The target is a tetratricopeptide repeat protein, or possibly one domain of it: MNIPFEMGYTFDENLREEPLSLAEMKQGIVFLKEHLQEGSLYGKNCGLIGVYERIAGNLPESKYYLQEAIAYYTNLNNKEGLFVNKLRLAHTYHWEQNFHTANTLFTELQHMLPNVPTYKDFFYQHYGKSKLDEGDFHTALTYFQKALQIRLQKGNEELIHSTKLCIAYCMSRR

The starting design is an 82-residue helical minibinder: MSEKIKELLKKNPENMTDEEKDKYIEEVEEETANYTEEQLIEVAEALYKGFSDEFLSFFLKPFGLKPTAENVFIYLEGPGLA

Modelled complex:
């Protein structure tokens, strides 16, 4: 879907997404909600709304739409959609500083990884970021290095750069 | 890969309006909405190999994604995985 608003972001000094334009991102979220309909794209679009609501700082709305996506993919027995949106939900709880819930979700996700190996580096990076914010520096660095190894093999420059920023940040903190 | 996706991959986007490009990628998203990880990788690679960077950037650029096979895969799953 082509969203006719600026949905891009940078990473702030704490490795969190910061909108290039919060006002335009909010307009893009409204656009997504207006185009949300029952059907084959419902789960995907709920998941997308959930991600941008988190980035825009609306954590309750993020959780709501991510739970909608999780329910959708659970009903379809779609393991990839379930994994991705549960990972996104863990990320939102991490931003909320609810590490107990985030870590429960990360444990569930870790057990799902053998069935969704393409998402390993996304899991490692999300988990690393959450552990860093929780104060577990050694775990964070370990998982960022695991993510970097996979991303170097894949060759995606944007993802490699993102993980290198995480490592540099982790090294600067100790 | 479905026969519908194979037909979509044969289309020539050179003469498409922006509205037609939106409809095209929406059809691809709808047809692939419940594909497995392996099936989505296959579709993303086919889109990447079969279409210009300019066409792929029409959908990827709003999300800050360069036209690569993995970024087409990320798009089909949903942008913002990071």
């Amino acid at each position: 879907m082509n969203i006719p608003f600026e949905m891009g972001y940078t990473f702030d000094e704490n490795l969190r997404e910061e909108p290039l334009s919060l006002a335009e991102m909010k307009q893009g979220i409204v656009f997504l909600k207006e185009h949300l309909q029952e059907g084959s794209l419902y789960g995907k679009n709920c998941g997308l709304i959930g991600v941008y609501e988190r980035i825009a700082g609306n954590l309750p709305e993020s959780k709501y739409y991510l739970q909608e996506a999780i329910a959708y993919y659970t009903n379809l027995n779609n393991k990839e959609g379930l994994f991705v949106n549960k990972l996104r939900l863990a990320h939102t709880y991490h931003w909320e500083q609810n590490f107990h819930t985030a870590n429960t979700l990360f444990t569930e996700l870790q057990h799902m990884l053998p069935n969704v190996p393409t998402y390993k580096d996304f899991f490692y990076q999300h988990y690393g970021k959450s552990k860093l914010d929780e104060g577990d520096f050694h775990t964070a660095l370990t998982y960022f290095q695991k993510a970097l190894q996979i991303r170097l093999q894949k060759g995606n420059e944007e993802l490699i750069h993102s993980t290198k920023l995480c490592i540099a940040y982790c090294m600067s903190r100790r | 890969m479905s026969e519908k996706i194979k037909e979509l991959l044969k289309k020539n986007p050179e003469n498409m309006t922006d509205e037609e490009k939106d409809k095209y990628i929406e059809e691809v998203e709808e047809e692939t909405a419940n594909y497995t990880e392996e099936q989505l990788i296959e579709v993303a690679e086919a889109l990447y190999k079969g279409f210009s960077d300019e066409f792929l950037s029409f959908f990827l650029k709003p999300f800050g994604l360069k036209p690569t096979a993995e970024n087409v895969f990320i798009y089909l799953e949903g942008p913002g995985l990071a």

All complexes here are modelled, and the binding outcomes are predictions drawn from them rather than measurements.

The binder's second and fourth helices meet the target's N-terminal region, where binder E29 forms a salt bridge with target K44. Its third helix reaches target E80 and T118, and its fifth lies along target Y119, F122 and N156. The tail that follows touches target L48, R88 and F122. Each design below is made from, and compared with, the best so far, called the working design.

## Design 1: position 79

The replacement is P to E at position 79, where the tail's proline rests against target L48. Introduced into this binder, it is predicted to impair binding. The variant cannot be placed reliably, but a charge may be unwelcome beside that leucine. The start remains the working design.

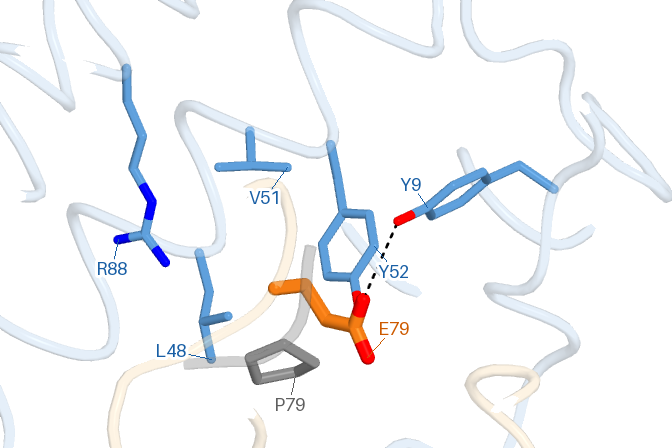
P to E at position 79, with the old side chain gray, the new one orange, and target residues including L48, Y52 and R88 blue. Throughout, dashed lines are the polar contacts of just the one model drawn; the description keeps to bonds found in a majority of the models.

## Design 2: position 62

P to M at position 62 changes a fourth-helix residue that grazes target N2, I3, E6, M7 and G8. The takeaway is that predicted binding deteriorates. No dependable pose emerges, though the proline may matter for local backbone shape.

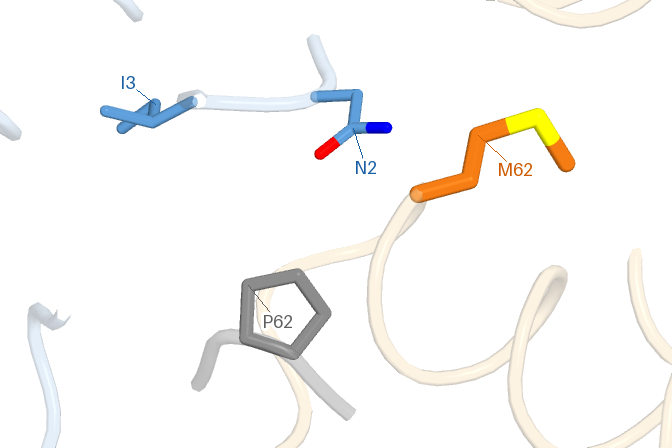
P to M at position 62, overlaid on the earlier pose beside target N2 and I3.

## Design 3: positions 75, 78 and 79

This design combines Y to M at position 75, G to E at position 78 and P to W at position 79. Binder Y75 hydrogen-bonds to the backbone of target M1, the binder backbone at 75 and 78 bonds to target K44 and R88 respectively, and the proline touches target L48. The thing to know is that the set weakens the modelled interaction. Its placement is uncertain, and no single replacement can be blamed.

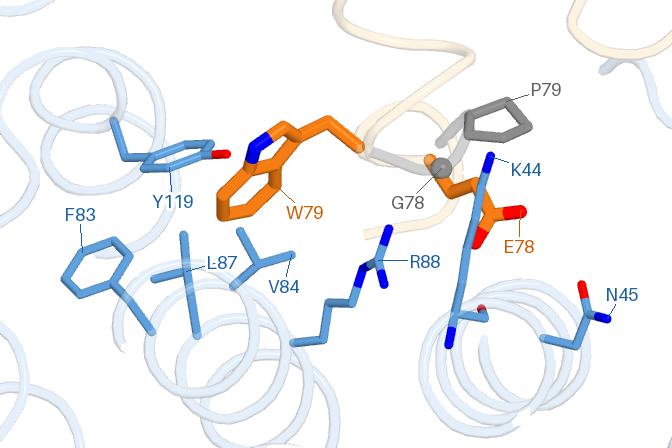
P to W at position 79 and G to E at position 78, overlaid on the earlier pose near target K44, V84 and R88.

## Design 4: positions 76 and 82

L to F at position 76 comes with A to P at position 82. The leucine's backbone bonds to target K44, while the terminal alanine brushes target Y9, F11, E17 and H126. Against the working design, the pair likely loses on computed binding. The model is too uncertain to show why.

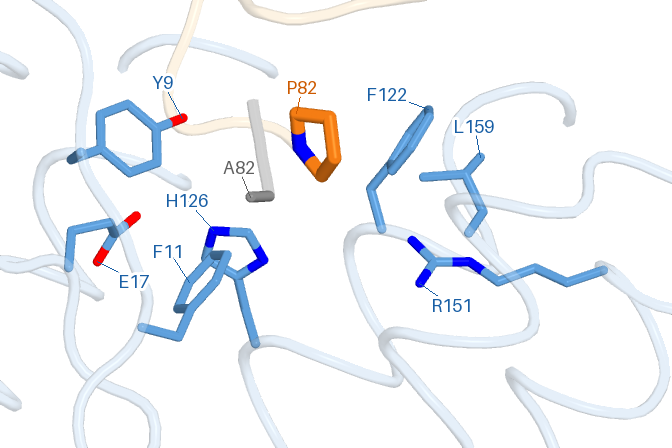
A to P at position 82, near target Y9, F11, E17 and H126.

## Design 5: positions 36, 68 and 73

The replacements are T to K at position 36, T to S at position 68 and F to L at position 73. The loop threonines skim target E80 and N156 respectively, and the phenylalanine lies against target T118 and Y119. The prediction: a worse binder. Losing the ring could cost packing, but there is no trustworthy pose to confirm that.

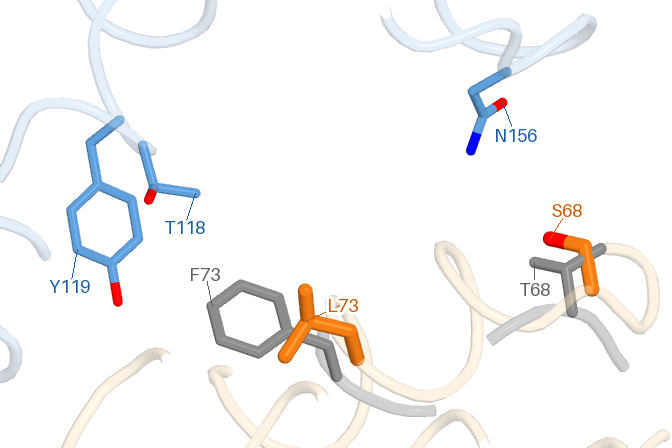
F to L at position 73 and T to S at position 68, with target T118, Y119 and N156.

## Design 6: positions 22, 37 and 79

This design makes D to N at position 22, E to Y at position 37 and P to Q at position 79. The aspartate hardly reaches target N2, the glutamate bonds to target T118 but sits near the like charge of target E80, and the proline meets target L48. Introduced together, they are predicted to improve binding, and all three enter the working design.

Binder N22 stays peripheral, Y37 leans on target T118, and binder P62 now contacts target I3. Binder Q79 hydrogen-bonds to target Y73, touches target V84 and bonds through its backbone to target R88. Both charge relief and the new polar contacts could help, though their shares cannot be separated.

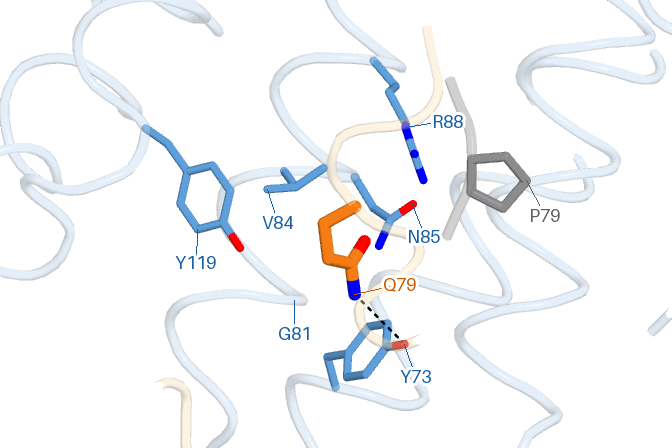
P to Q at position 79, with the old binder overlaid on the new pose near target Y73, V84 and R88.

## Design 7: position 78

G to Y at position 78 alters the start of the tail, whose backbone bonds to target R88. The takeaway here is that computed binding deteriorates. The bond disappears and the tyrosine only grazes target L48 and R88, suggesting that glycine's small size or flexibility suits this turn.

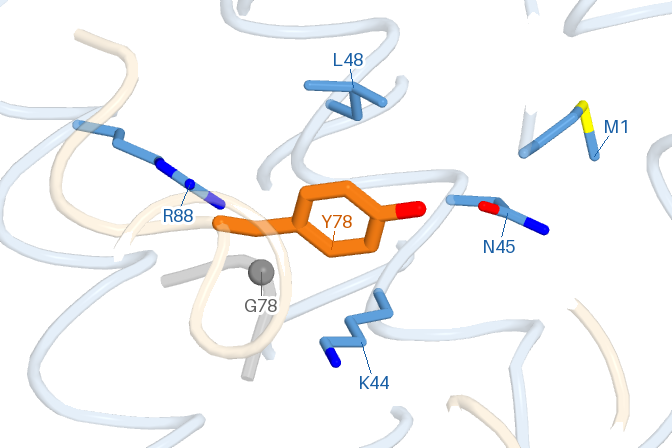
G to Y at position 78, near target K44, L48 and R88.

## Design 8: position 58

F to L at position 58 changes a fourth-helix residue that lies against target N2 and bonds to it through the backbone. The thing to know is that it greatly weakens the predicted interaction. The binder has no reliable placement, so a role for the ring in supporting this helix is only a guess.

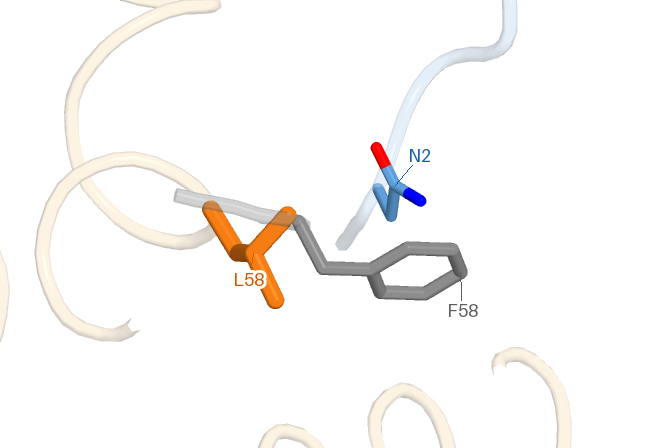
F to L at position 58, beside target N2.

## Design 9: positions 40 and 82

L to Q at position 40 is paired with A to D at position 82. The third-helix leucine has no lasting target contact, and the alanine rests on target Y9. Against the working design, the pair likely wins on predicted binding, and both are carried forward.

The pose shifts. Binder D82 touches target F11, hydrogen-bonds to target Q125 and S162, forms a salt bridge with target K129 and bonds through its backbone to target R151. Binder Q40 makes no steady contact, while binder N34 gains a bond to target N78. The aspartate looks like the cause, but this design does not isolate it.

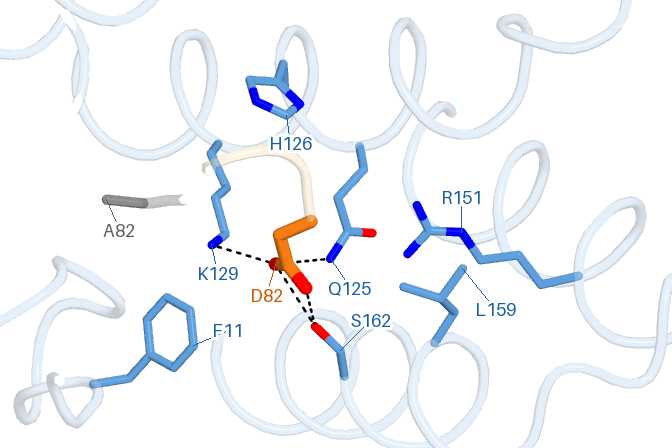
A to D at position 82, with the old binder overlaid on the new pose near target Q125, K129, R151 and S162.

## Design 10: position 75

Y to L at position 75 replaces the fifth-helix side chain that bonds to the backbone of target M1. The computed result: a worse binder. Leucine has no hydroxyl and makes no stable contact, and binder D82 also loses its links to target K129 and R151. The tyrosine probably helps tether the target's N-terminus.

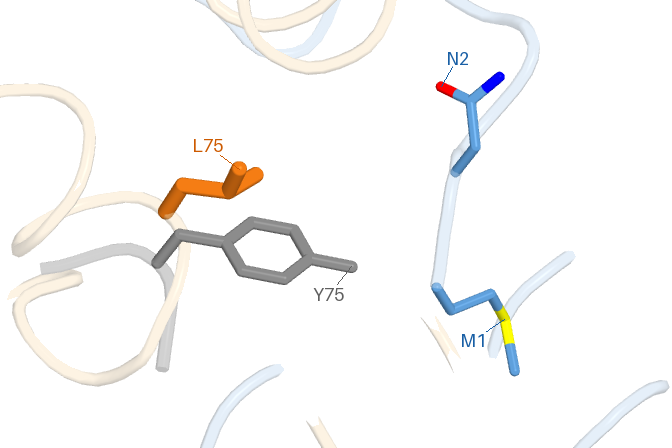
Y to L at position 75, beside target M1 and N2.

## Design 11: position 81

L to P at position 81 changes a tail residue nestled among target V84, L87, Y119 and F122. In this binder, it is expected to impair binding. Proline merely brushes target Y9, and binder Q79 loses contact with target L48. The likely cost is leaving a hydrophobic patch uncovered.

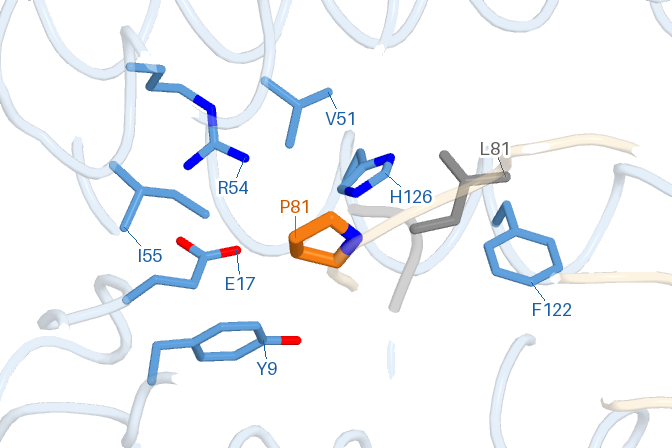
L to P at position 81, with target Y9, V51, F122 and H126.

## Design 12: positions 62 and 63

P to V at position 62 comes with F to V at position 63. The proline now makes backbone-to-backbone hydrogen bonds with target M7 and G8, and the phenylalanine sits against target I3, M7 and Y52. The takeaway is that predicted binding deteriorates sharply. No pose is dependable, but valines could plausibly both disturb the backbone pairing and underfill the ring's site.

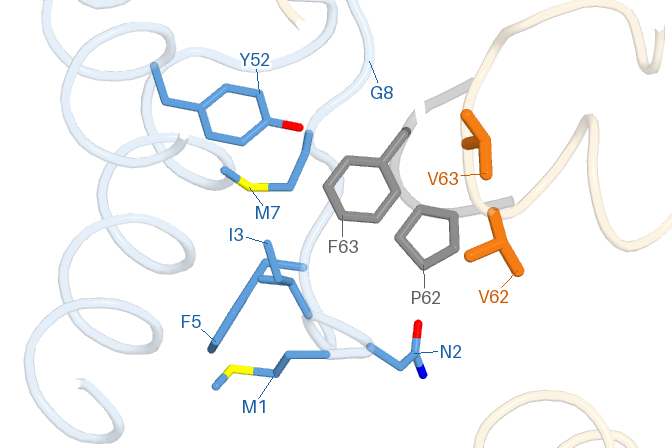
P to V at position 62 and F to V at position 63, near target I3, M7, G8 and Y52.

## Design 13: position 82

D to P at position 82 replaces the residue contacting target F11, Q125, K129, R151 and S162. The thing to know is that it weakens the modelled interaction. The pose shifts, proline settles on target Y9 and V51, and binder N34 and F63 lose contact with target N78 and M7 respectively. A rigid terminus may steer the tail to a less favorable site.

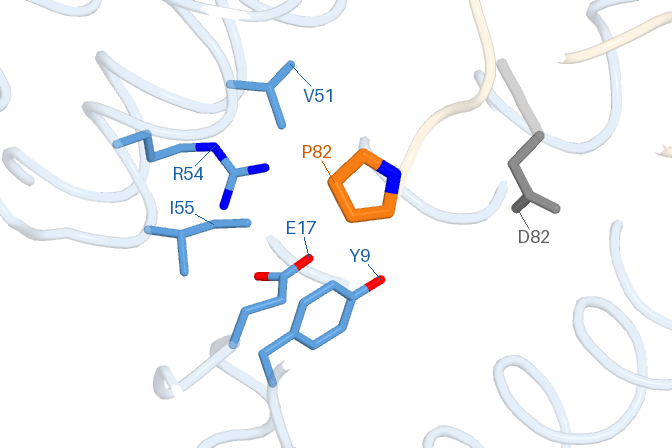
D to P at position 82, with the old binder overlaid on the new pose near target Y9 and V51.

## Design 14: position 70

E to S at position 70 shortens a fifth-helix residue lying against target N156. Against the working design, it likely wins on computed binding and is kept. Serine hydrogen-bonds to that asparagine, and the backbone of binder G80 gains a bond to target H126, although binder D82 loses its salt bridge. A small neutral side chain may suit a spot near acidic target E157 and E158.

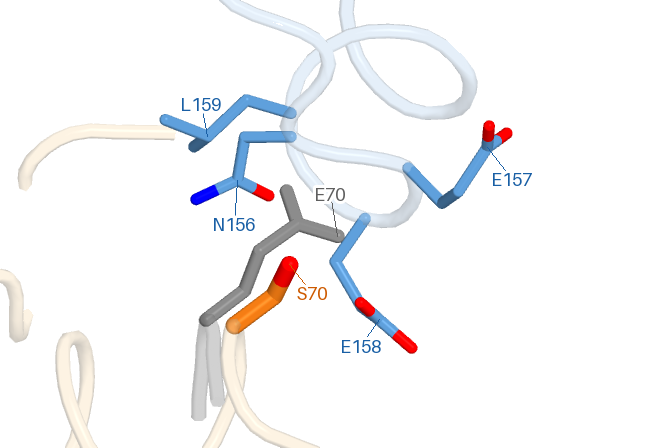
E to S at position 70, beside target N156, E157, E158 and L159.

## Design 15: position 77

E to F at position 77 changes a residue at the end of the fifth helix that lightly touches target R88 and Y119. The prediction: a better binder, which becomes the working design. Phenylalanine only skims target R88, so its own contacts do not explain the gain. The effect may be indirect, since binder Q40 now hydrogen-bonds to target Y119.

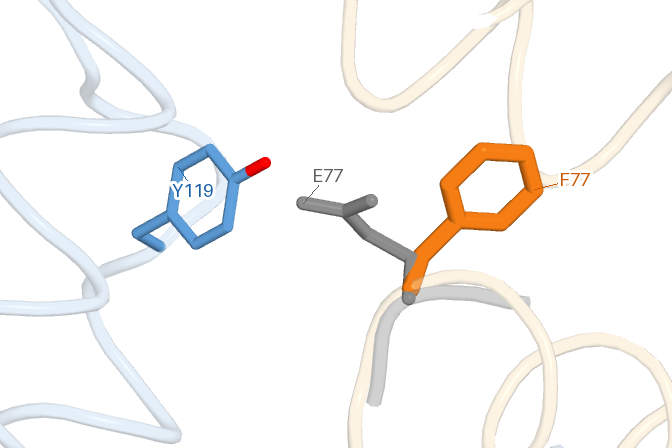
E to F at position 77, near target Y119.

## Design 16: positions 40, 63 and 75

The replacements are Q to V at position 40, F to I at position 63 and Y to H at position 75. The glutamine bonds to target Y119, the phenylalanine contacts target I3, M7 and Y52, and the tyrosine bonds to target M1. Introduced together, they are predicted to impair binding severely.

Binder V40 and H75 hold no steady contacts, I63 just reaches target G8 and Y52, and binder E29 loses its salt bridge to target K44. The losses probably add up.

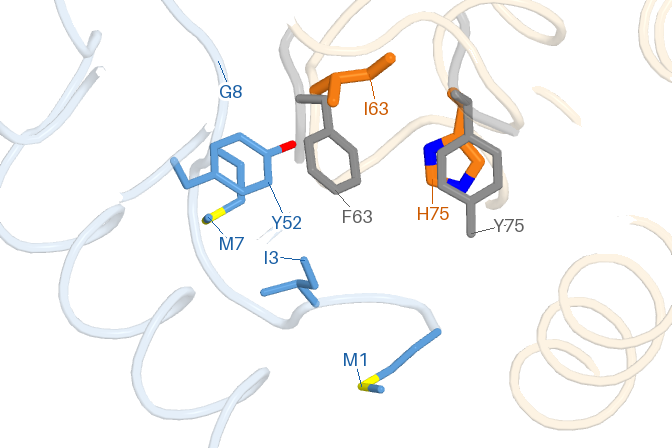
F to I at position 63 and Y to H at position 75, with target M1, I3, M7 and Y52.

## Design 17: positions 59, 63 and 70

This design makes F to A at position 59, F to I at position 63 and S to N at position 70. Binder F59 rests on target N2 and binder F63 on target I3, M7 and Y52, while the serine now only grazes target N156 and E158. The takeaway is that modelled binding deteriorates greatly.

Alanine loses contact, isoleucine scarcely meets target Y52, and asparagine brushes target K154, N156 and L159. Every design lacking binder F63 fares far worse in prediction, which implicates that ring, although it is never replaced alone.

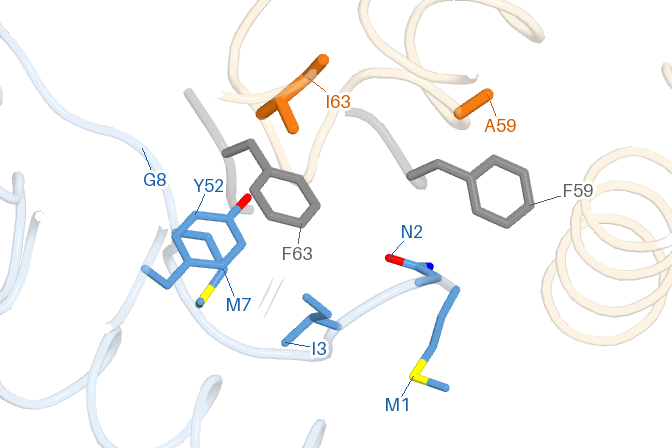
F to I at position 63 and F to A at position 59, near target N2, I3, M7 and Y52.

## Design 18: position 82

D to A at position 82 restores the starting residue. By now the aspartate bonds to target K129 only through its backbone and sits near the like charge of target E17. The thing to know is that this replacement strengthens the predicted interaction, and it is kept.

Alanine lightly touches target F11, F122, Q125, L159 and S162, and binder Y37 gains contact with target E80. Removing repulsion is a plausible reason. The aspartate may have helped only in its earlier pose, or the gain in design 9 may have come from position 40.

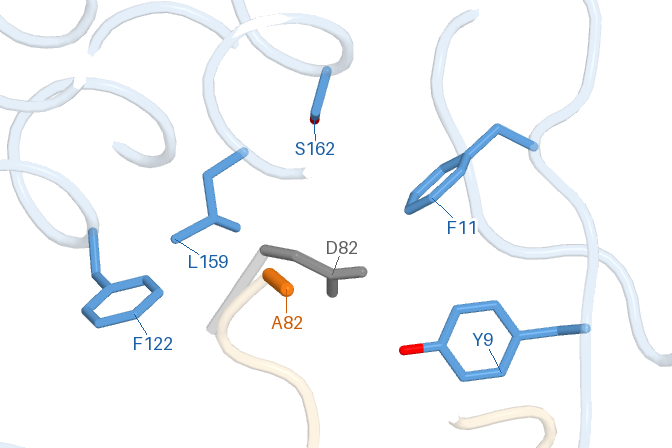
D to A at position 82, with target F11, F122, L159 and S162.

## What the target wants

Design 18 is the best overall, with a confidently modelled interface and far better predicted binding than the start. It carries D to N at position 22, E to Y at position 37, L to Q at position 40, E to S at position 70, E to F at position 77 and P to Q at position 79.

Its sequence is: MSEKIKELLKKNPENMTDEEKNKYIEEVEEETANYTYEQQIEVAEALYKGFSDEFLSFFLKPFGLKPTASNVFIYLFGQGLA

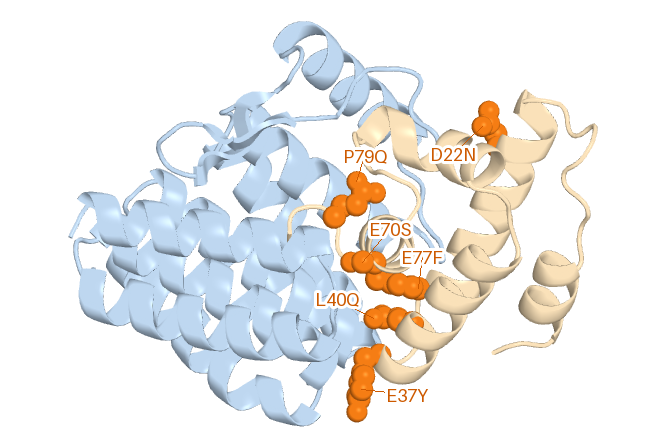
The final complex, with the target pale blue, the binder pale orange and the side chains that differ from the start as orange spheres.

The predictions favor a binder that holds both the target's N-terminal segment and its helical surface. For the first, they favor phenylalanine at binder position 58, proline at 62 pairing with the backbone of target M7 and G8, phenylalanine at 63 against target I3, M7 and Y52, and tyrosine at 75 bonding to target M1. Binder E29 bridges to target K44 but is never varied.

On the helical surface, they favor glycine at binder position 78 and leucine at 81, which covers the patch around target V84, L87, Y119 and F122. Binder Y37 lies against target E80 and T118, while binder Q40 and Q79 hydrogen-bond to target Y119 and Y52 respectively, though each arrives only in combination. Single replacements support serine at 70, phenylalanine at 77 and alanine at 82, each in place of an acid.

The predictions disfavor glutamate at binder position 79, bulk at 78, proline at 81 or 82, replacing the proline at 62, and shrinking the aromatic side chains that face the target's N-terminus.